Interviewer: The target is the broad specificity phosphatase PhoE from Nocardiopsis, possibly just one domain: MSEQPVVQPLEAPLIPRPDPNPTTLRAAVAQVAPSRLKEFDTSLLEASTKAQANQSIGPLWLFCRSWAQKVQVQRYPDVARRLDEMVARVEQGHSESIEALTEVSRILAWADAELDK

The starting binder is a nanobody: QVQLVESGGGLVQAGGSLRLSCAASGSLTSNVIMGWYRQAPGKQRELVAAITASGRTDYGDFVKGRFTISRGNAKNTVYLQMNSLSVEDTAVYYCAAWDISPYGFVNEYWGQGTQVTVSS

In silico complex, binder last:
């Protein structure tokens, strides 16, 4: 049985998909989710500190993967609005919280799958 | 870098009970939702129960009052009390967490799963 996400953006993306490096991702966040730049910068400092401590690029690779996923959602306004709506339903105690969380998981799985193409 | 560790699975007779536990490690925000998925062989994964940071709960329709999700004193731990188990509850149960930033970003984490087997 297939579990492929059935997410179909209805609008054109705001920007092309950025390369998954910190400089390009930061520029993308500034364009599609500027209110989240502080979170990006804090996360980058944490990943950089871990990479130095581990003497490994691994933490930076994971940081870039995570933020590329976030940008993939945010570059499609209809998808971003849907995700925000689902999260709000769960937080506000609306009935059908299970359905809202299922949709959140489908959106995130879609974004991850797009990064692998 | 969050890790979820499940425990409490095993073999139980129909009509019996089990209590699953899940502990999260790593940096979670204060706005985290935790819950349980299950997947039986040949079936789609389904969300069993979820509990919000504020303590609100929701359950899949198939639960029908038999299961109870709760949080431990530290909000990084979640429990699933499963009563009146039937063969249809046999599945791998996965702990899940949705860590939600104030600005709507969601990080989803999964545990490795724990087997629950209900014998007739």
């Amino acid at each position: 049985m297939s579990e492929q996400p059935v997410v179909q953006p209805l609008e054109a993306p705001l920007i092309p998909r950025p390369d998954p490096n910190p400089t390009t991702l930061r520029a993308a966040v500034a364009q599609v989710a500027p209110s989240r730049l502080k979170e990006f910068d804090t996360s980058l400092l944490e990943a950089s500190t871990k990479a130095q401590a581990n003497q490994s690029i691994g933490p930076l690779w994971l940081f870039c993967r995570s933020w590329a996923q976030k940008v993939q959602v945010q570059r499609y306004p209809d998808v971003a609005r849907r995700l925000d709506e689902m999260v709000a339903r769960v937080e506000q105690g609306h009935s059908e919280s299970i359905e809202a969380l299922t949709e959140v998981s489908r959106i995130l799985a879609w974004a991850d799958a797009e990064l692998d193409k | 870098q969050v890790q979820l560790v499940e425990s409490g699975g095993g073999l139980v007779q129909a009509g019996g009970s089990l209590r699953l536990s899940c502990a999260a490690s790593g940096s979670l925000t204060s706005n985290v939702i935790m819950g349980w998925y299950r997947q039986a062989p040949g079936k789609q994964r389904e969300l069993v129960a979820a509990i919000t940071a504020s303590g609100r709960t929701d359950y899949g329709d198939f639960v029908k009052g038999r299961f109870t999700i709760s949080r431990g004193n530290a909000k990084n731990t979640v429990y699933l009390q499963m009563n009146s188990l039937s063969v249809e509850d046999t599945a791998v149960y996965y702990c899940a967490a949705w860590d939600i930033s104030p600005y709507g970003f969601v990080n989803e984490y999964w545990g490795q799963g724990t087997q629950v087997t209900v014998s007739s």

How does it sit on the target?

Designer: It lies across a mostly helical surface. All structures and outcomes here are computed predictions, untested by experiment. Numbering runs sequentially along each chain, not by an antibody scheme.

Binder I33, L47, W98 and I100 cover a hydrophobic patch formed by target V87, V90, I98 and L101. Binder Y37, W98 and E108 hydrogen bond to target S105, while part of CDR3 reaches target R36 and K70. Each variant is made from the best design so far, the template.

Interviewer: What do R56->Y in CDR2 and I100->Y in CDR3 do?

Designer: The variant ranks worse, so the template stays. Binder R56 originally rests against target G93, and I100 against target V87. The variant cannot be placed reliably, so its contacts offer no explanation, and neither mutation can be singled out.

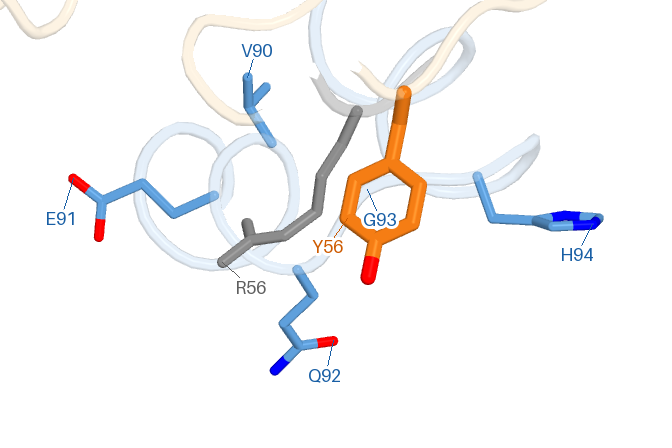
R56->Y near target V90, E91 and G93, with the old side chain gray, the new one orange and target residues blue. Each close-up shows one of several predicted models, with close polar atoms joined by dashes; some don't hold up in repeat predictions, and the text doesn't count them.

Interviewer: And F105->T with E108->L, both in CDR3?

Designer: Together they are predicted to destabilize the complex greatly. In the template, binder F105 lies against target R36, W67, K70 and Q74, and E108 bonds to target S105. No dependable pose emerges, and either mutation could be responsible.

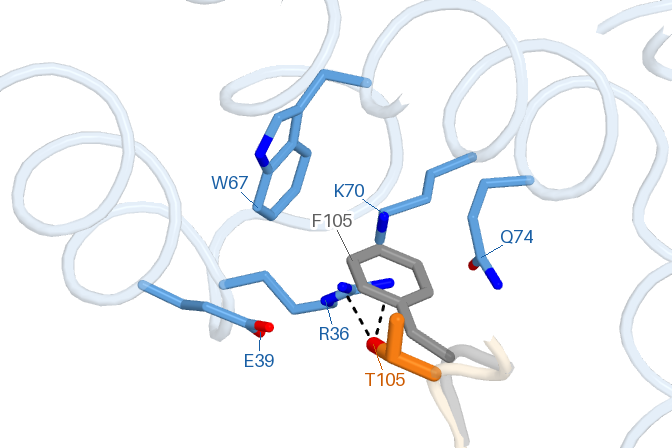
F105->T among target R36, E39, W67, K70 and Q74.

Interviewer: What about N107->T in CDR3?

Designer: It ranks better and becomes the template. Both asparagine and threonine hydrogen bond to target K70, so the contacts don't explain the gain. Threonine's branched, less flexible side chain may hold the loop steadier.

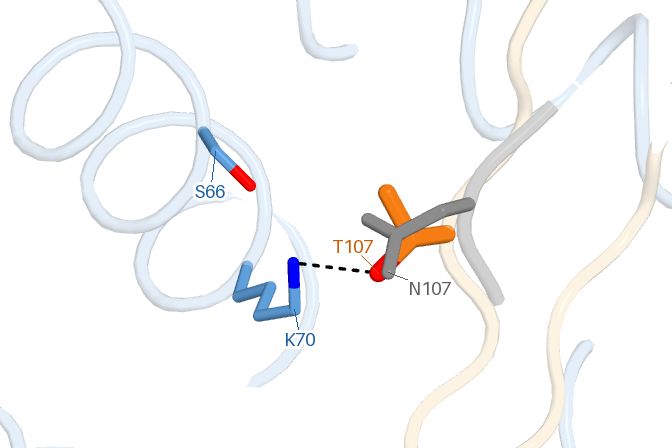
N107->T beside target S66 and K70.

Interviewer: How does S101->T in CDR3 fare with E108->L?

Designer: That variant ranks far worse. Binder S101 hydrogen bonds to target E39, which threonine only grazes. The new leucine touches target S105 but cannot keep glutamate's hydrogen bond. Binder Y103 and F105 also lose contact with target K38 and E39, respectively. Either lost bond could matter.

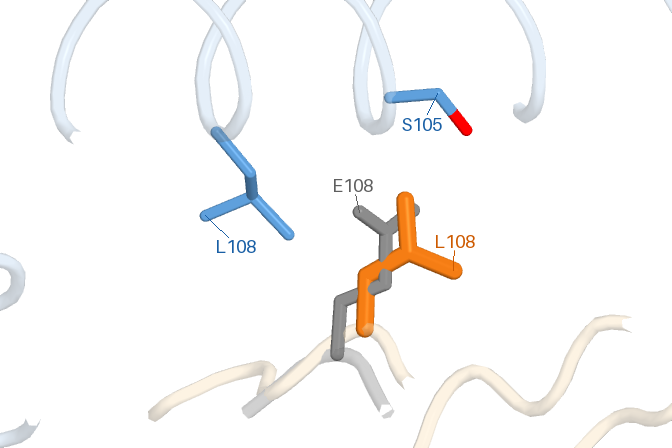
E108->L beside target S105 and L108.

Interviewer: What happens with V106->E in CDR3?

Designer: It is predicted to destabilize the complex severely. Valine nestles against target L83, V87 and V104, whereas glutamate finds no lasting contact, probably because a charge suits that hydrophobic surface poorly. Binder N31, R56 and W98 also lose hydrogen bonds to the target.

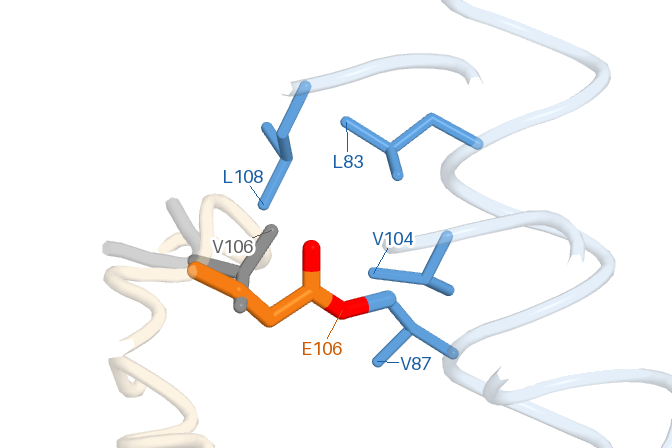
V106->E near target L83, V87, V104 and L108.

Interviewer: And S30->D in CDR1 with F105->G?

Designer: The pair ranks better, and both mutations enter the template. Neither residue at binder position 30 makes steady target contact. Glycine gives up phenylalanine's broad packing and just brushes target R36 and D84, while the backbone hydrogen bond to R36 shifts from binder Y103 to G104. The loop may settle more comfortably, but the credit can't be assigned to either mutation.

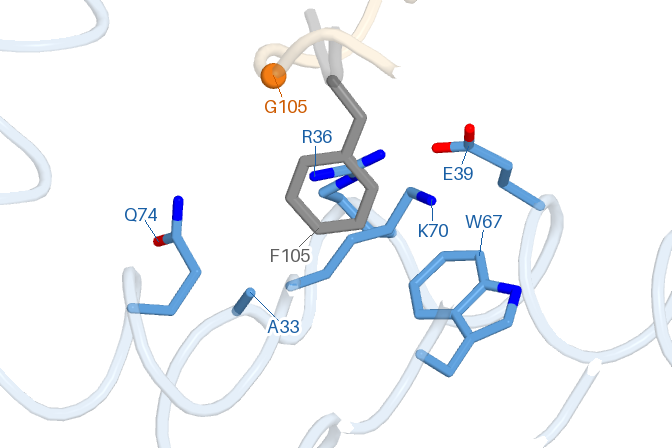
F105->G among target R36, E39, W67, K70 and Q74.

Interviewer: What does E108->L do alone?

Designer: It ranks far worse. Leucine still touches target S105 and L108, but the hydrogen bond to S105 is gone. That suggests packing cannot replace a polar partner for the serine's hydroxyl, and this mutation could account for the earlier losses that include it.

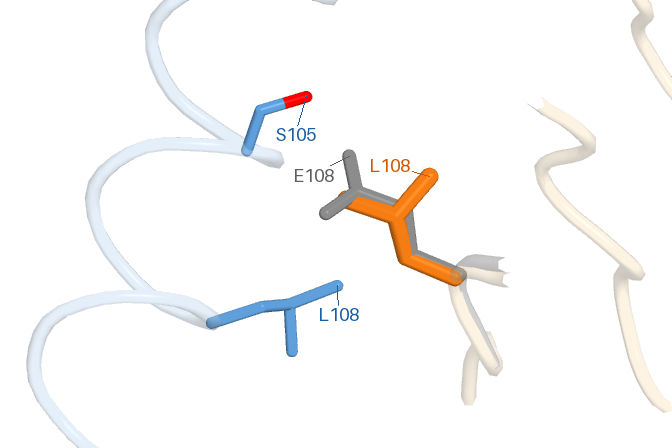
E108->L against target S105 and L108.

Interviewer: How about W98->M and Y103->V in CDR3?

Designer: They are predicted to destabilize the complex markedly. Methionine touches target L101 and V104 but lacks tryptophan's bond to target S105. Valine sits against target R36, which tyrosine only skims. Elsewhere, binder D58 and S101 lose their bonds to target S97 and E39, so the damage appears spread out.

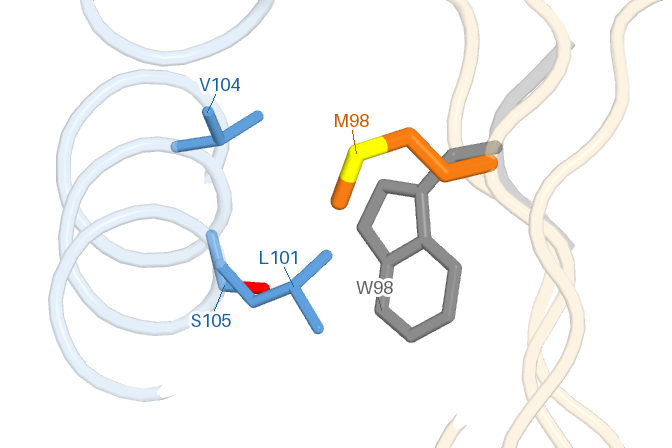
W98->M beside target L101, V104 and S105.

Interviewer: And A53->S in CDR2 together with E108->L?

Designer: This ranks far worse too. Binder position 53 has no steady target contact either way, and leucine again forfeits the bond to target S105. E108->L is probably enough to explain it.

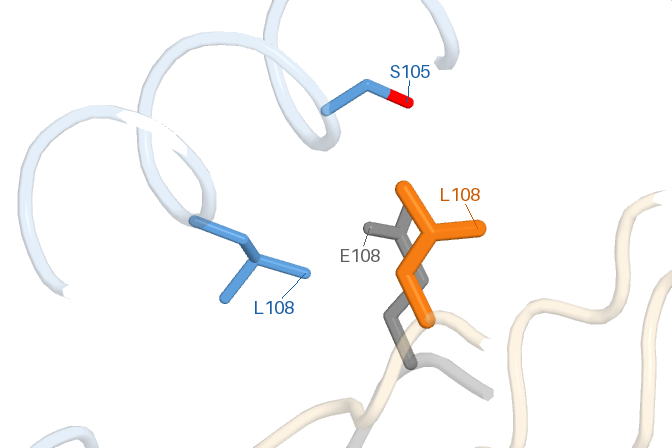
E108->L with target S105 and L108.

Interviewer: What comes of I100->L?

Designer: The ranking is essentially unchanged, and the template keeps isoleucine. Both side chains lie against target V87 and E91, so a similar hydrophobic shape seems to serve. Binder R56 gains a bond to the backbone of target E91, without evident benefit.

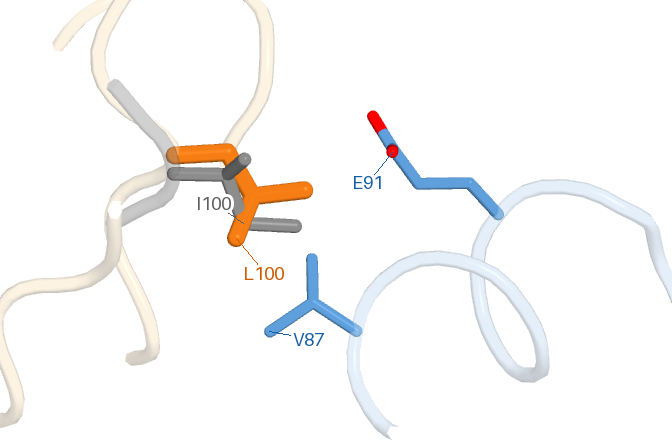
I100->L beside target V87 and E91.

Interviewer: What about A53->S with its CDR2 neighbour S54->G?

Designer: The variant ranks about level and isn't carried forward. Neither position steadily engages the target, before or after. Binder W98 loses its bond to target S105, which hints that this particular bond is dispensable.

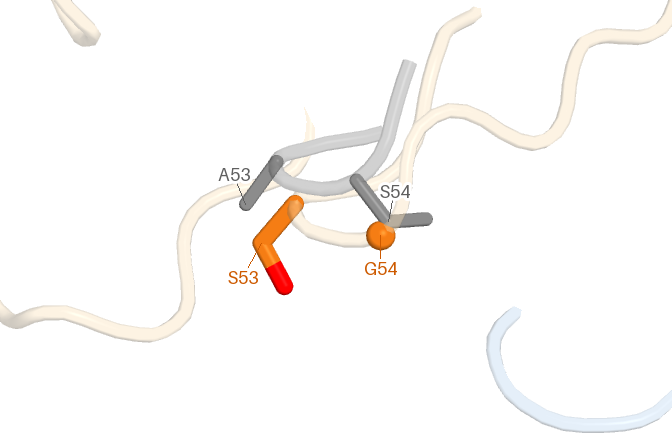
A53->S and S54->G, with no target residue near enough to draw.

Interviewer: And the reversion T107->N?

Designer: It ranks worse, so threonine stays. The hydrogen bond to target K70 is again present with either residue. This agrees with the earlier preference for threonine, though the contacts still don't explain it.

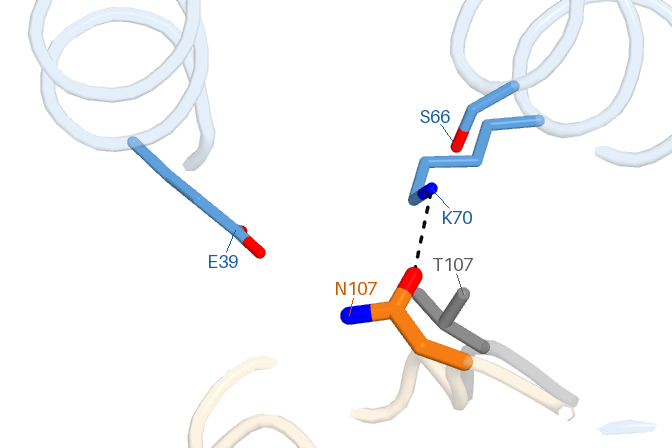
T107->N near target E39, S66 and K70.

Interviewer: How does G105->F do alongside E108->L?

Designer: The combination is predicted to destabilize the complex greatly. Phenylalanine regains its contacts with target R36, W67, K70 and Q74, but leucine lacks the bond to target S105. Binder G104 also loses its bond to target R36, and V106 its contact with target L83. Since E108->L is so costly alone, this says little about phenylalanine.

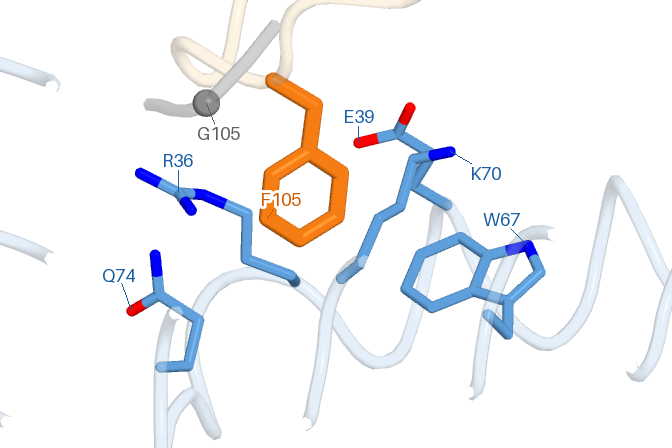
G105->F among target R36, E39, W67, K70 and Q74.

Interviewer: What about Y103->K with G105->E?

Designer: That pair ranks far worse. In the template, binder Y103 lightly touches target S35 and R36, and G105 grazes target R36 and D84. The variant has no reliable placement. New charges may sit badly near target R36, E39 and K70, but that is conjecture.

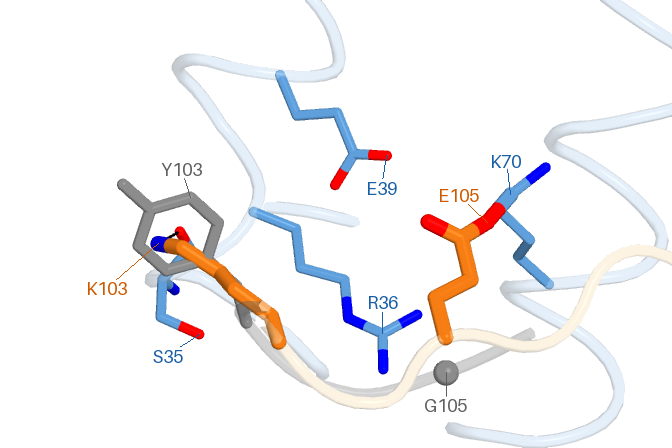
G105->E and Y103->K near target S35, R36, E39 and K70.

Interviewer: And S101->Q?

Designer: Glutamine is predicted to destabilize the complex. It touches target E39 without making serine's hydrogen bond, and binder G104 loses its backbone bond to target R36. Threonine also misses the E39 bond, so the geometry seems to suit serine's small size.

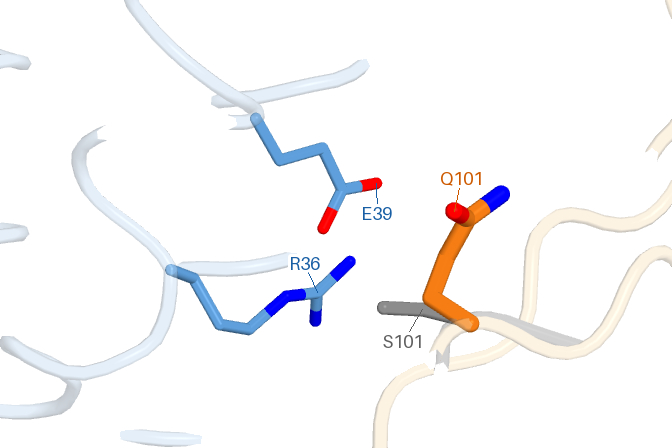
S101->Q beside target R36 and E39.

Interviewer: What does G105->T do?

Designer: It is predicted to stabilize the complex and joins the template. Where glycine makes only faint contact, threonine hydrogen bonds to target R36 and E39 and fits against both, as well as target K70. Binder Y103 regains its backbone bond to R36, although V106 loses contact with target L83 and V87. A compact hydroxyl group, able to donate and accept hydrogen bonds, plausibly suits this patch of mixed charge. The earlier variant with threonine here probably suffers from its E108->L.

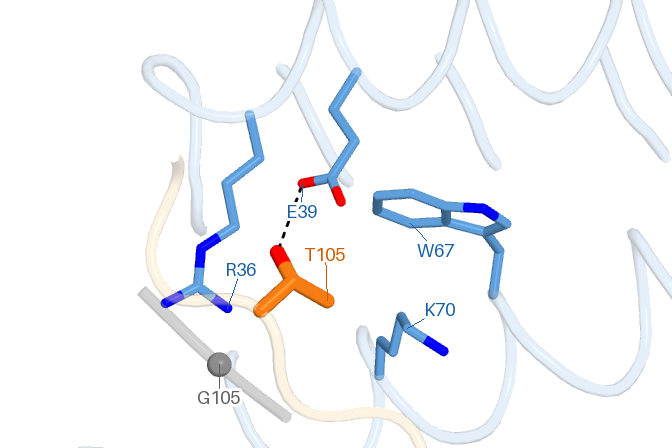
G105->T among target R36, E39, W67 and K70.

Interviewer: And W98->M by itself?

Designer: It ranks worse, so tryptophan stays. Methionine keeps contact with target L101 and adds V104, but loses the bond to target S105. Binder D58 trades its packing and backbone bond with target S97 for a side-chain bond. Because another variant loses the W98 bond without cost, the ring's bulk and shape may be what matters.

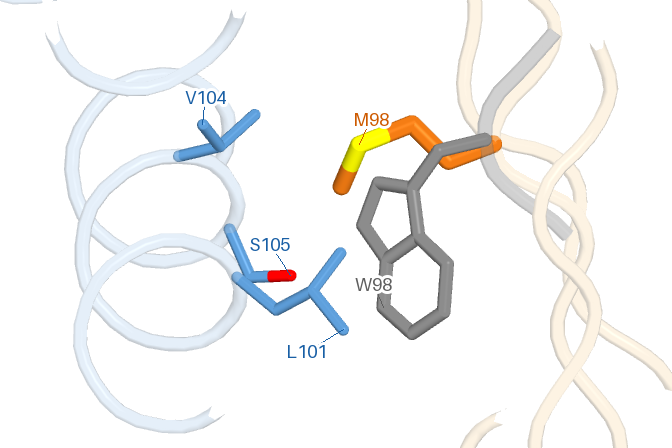
W98->M near target L101, V104 and S105.

Interviewer: Which design is best overall?

Designer: The one carrying S30->D, F105->T and N107->T, which ranks far better than the start and has a confidently predicted interface: QVQLVESGGGLVQAGGSLRLSCAASGSLTDNVIMGWYRQAPGKQRELVAAITASGRTDYGDFVKGRFTISRGNAKNTVYLQMNSLSVEDTAVYYCAAWDISPYGTVTEYWGQGTQVTVSS

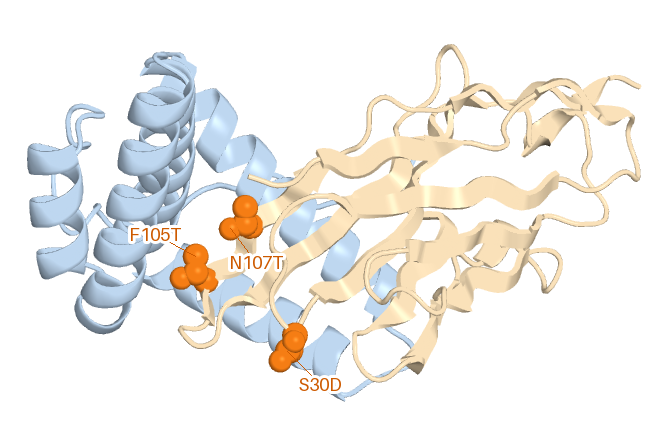
The whole final complex, with the target pale blue, the binder pale orange and side chains that differ from the start as orange spheres.

Interviewer: So what does this target want from a binder?

Designer: The predictions favor hydrophobic cover over target V87, V90, I98 and L101, supplied by binder I33, L47, a bulky W98, and isoleucine or leucine at 100. Around that, they favor well-placed hydrogen bonds. The clearest case is binder E108 to target S105, which Y37 also reaches. Binder N31, R56 and D58 add bonds to target E91, S97 and I98, though none is mutated alone.

At the target's charged R36, E39 and K70, the predictions favor small hydroxyl side chains: binder S101, T105 and T107. They argue against leucine at binder position 108, glutamate at 106, glutamine at 101 and methionine at 98. Merely keeping a side chain in contact with the target is often not enough to hold the predicted stability.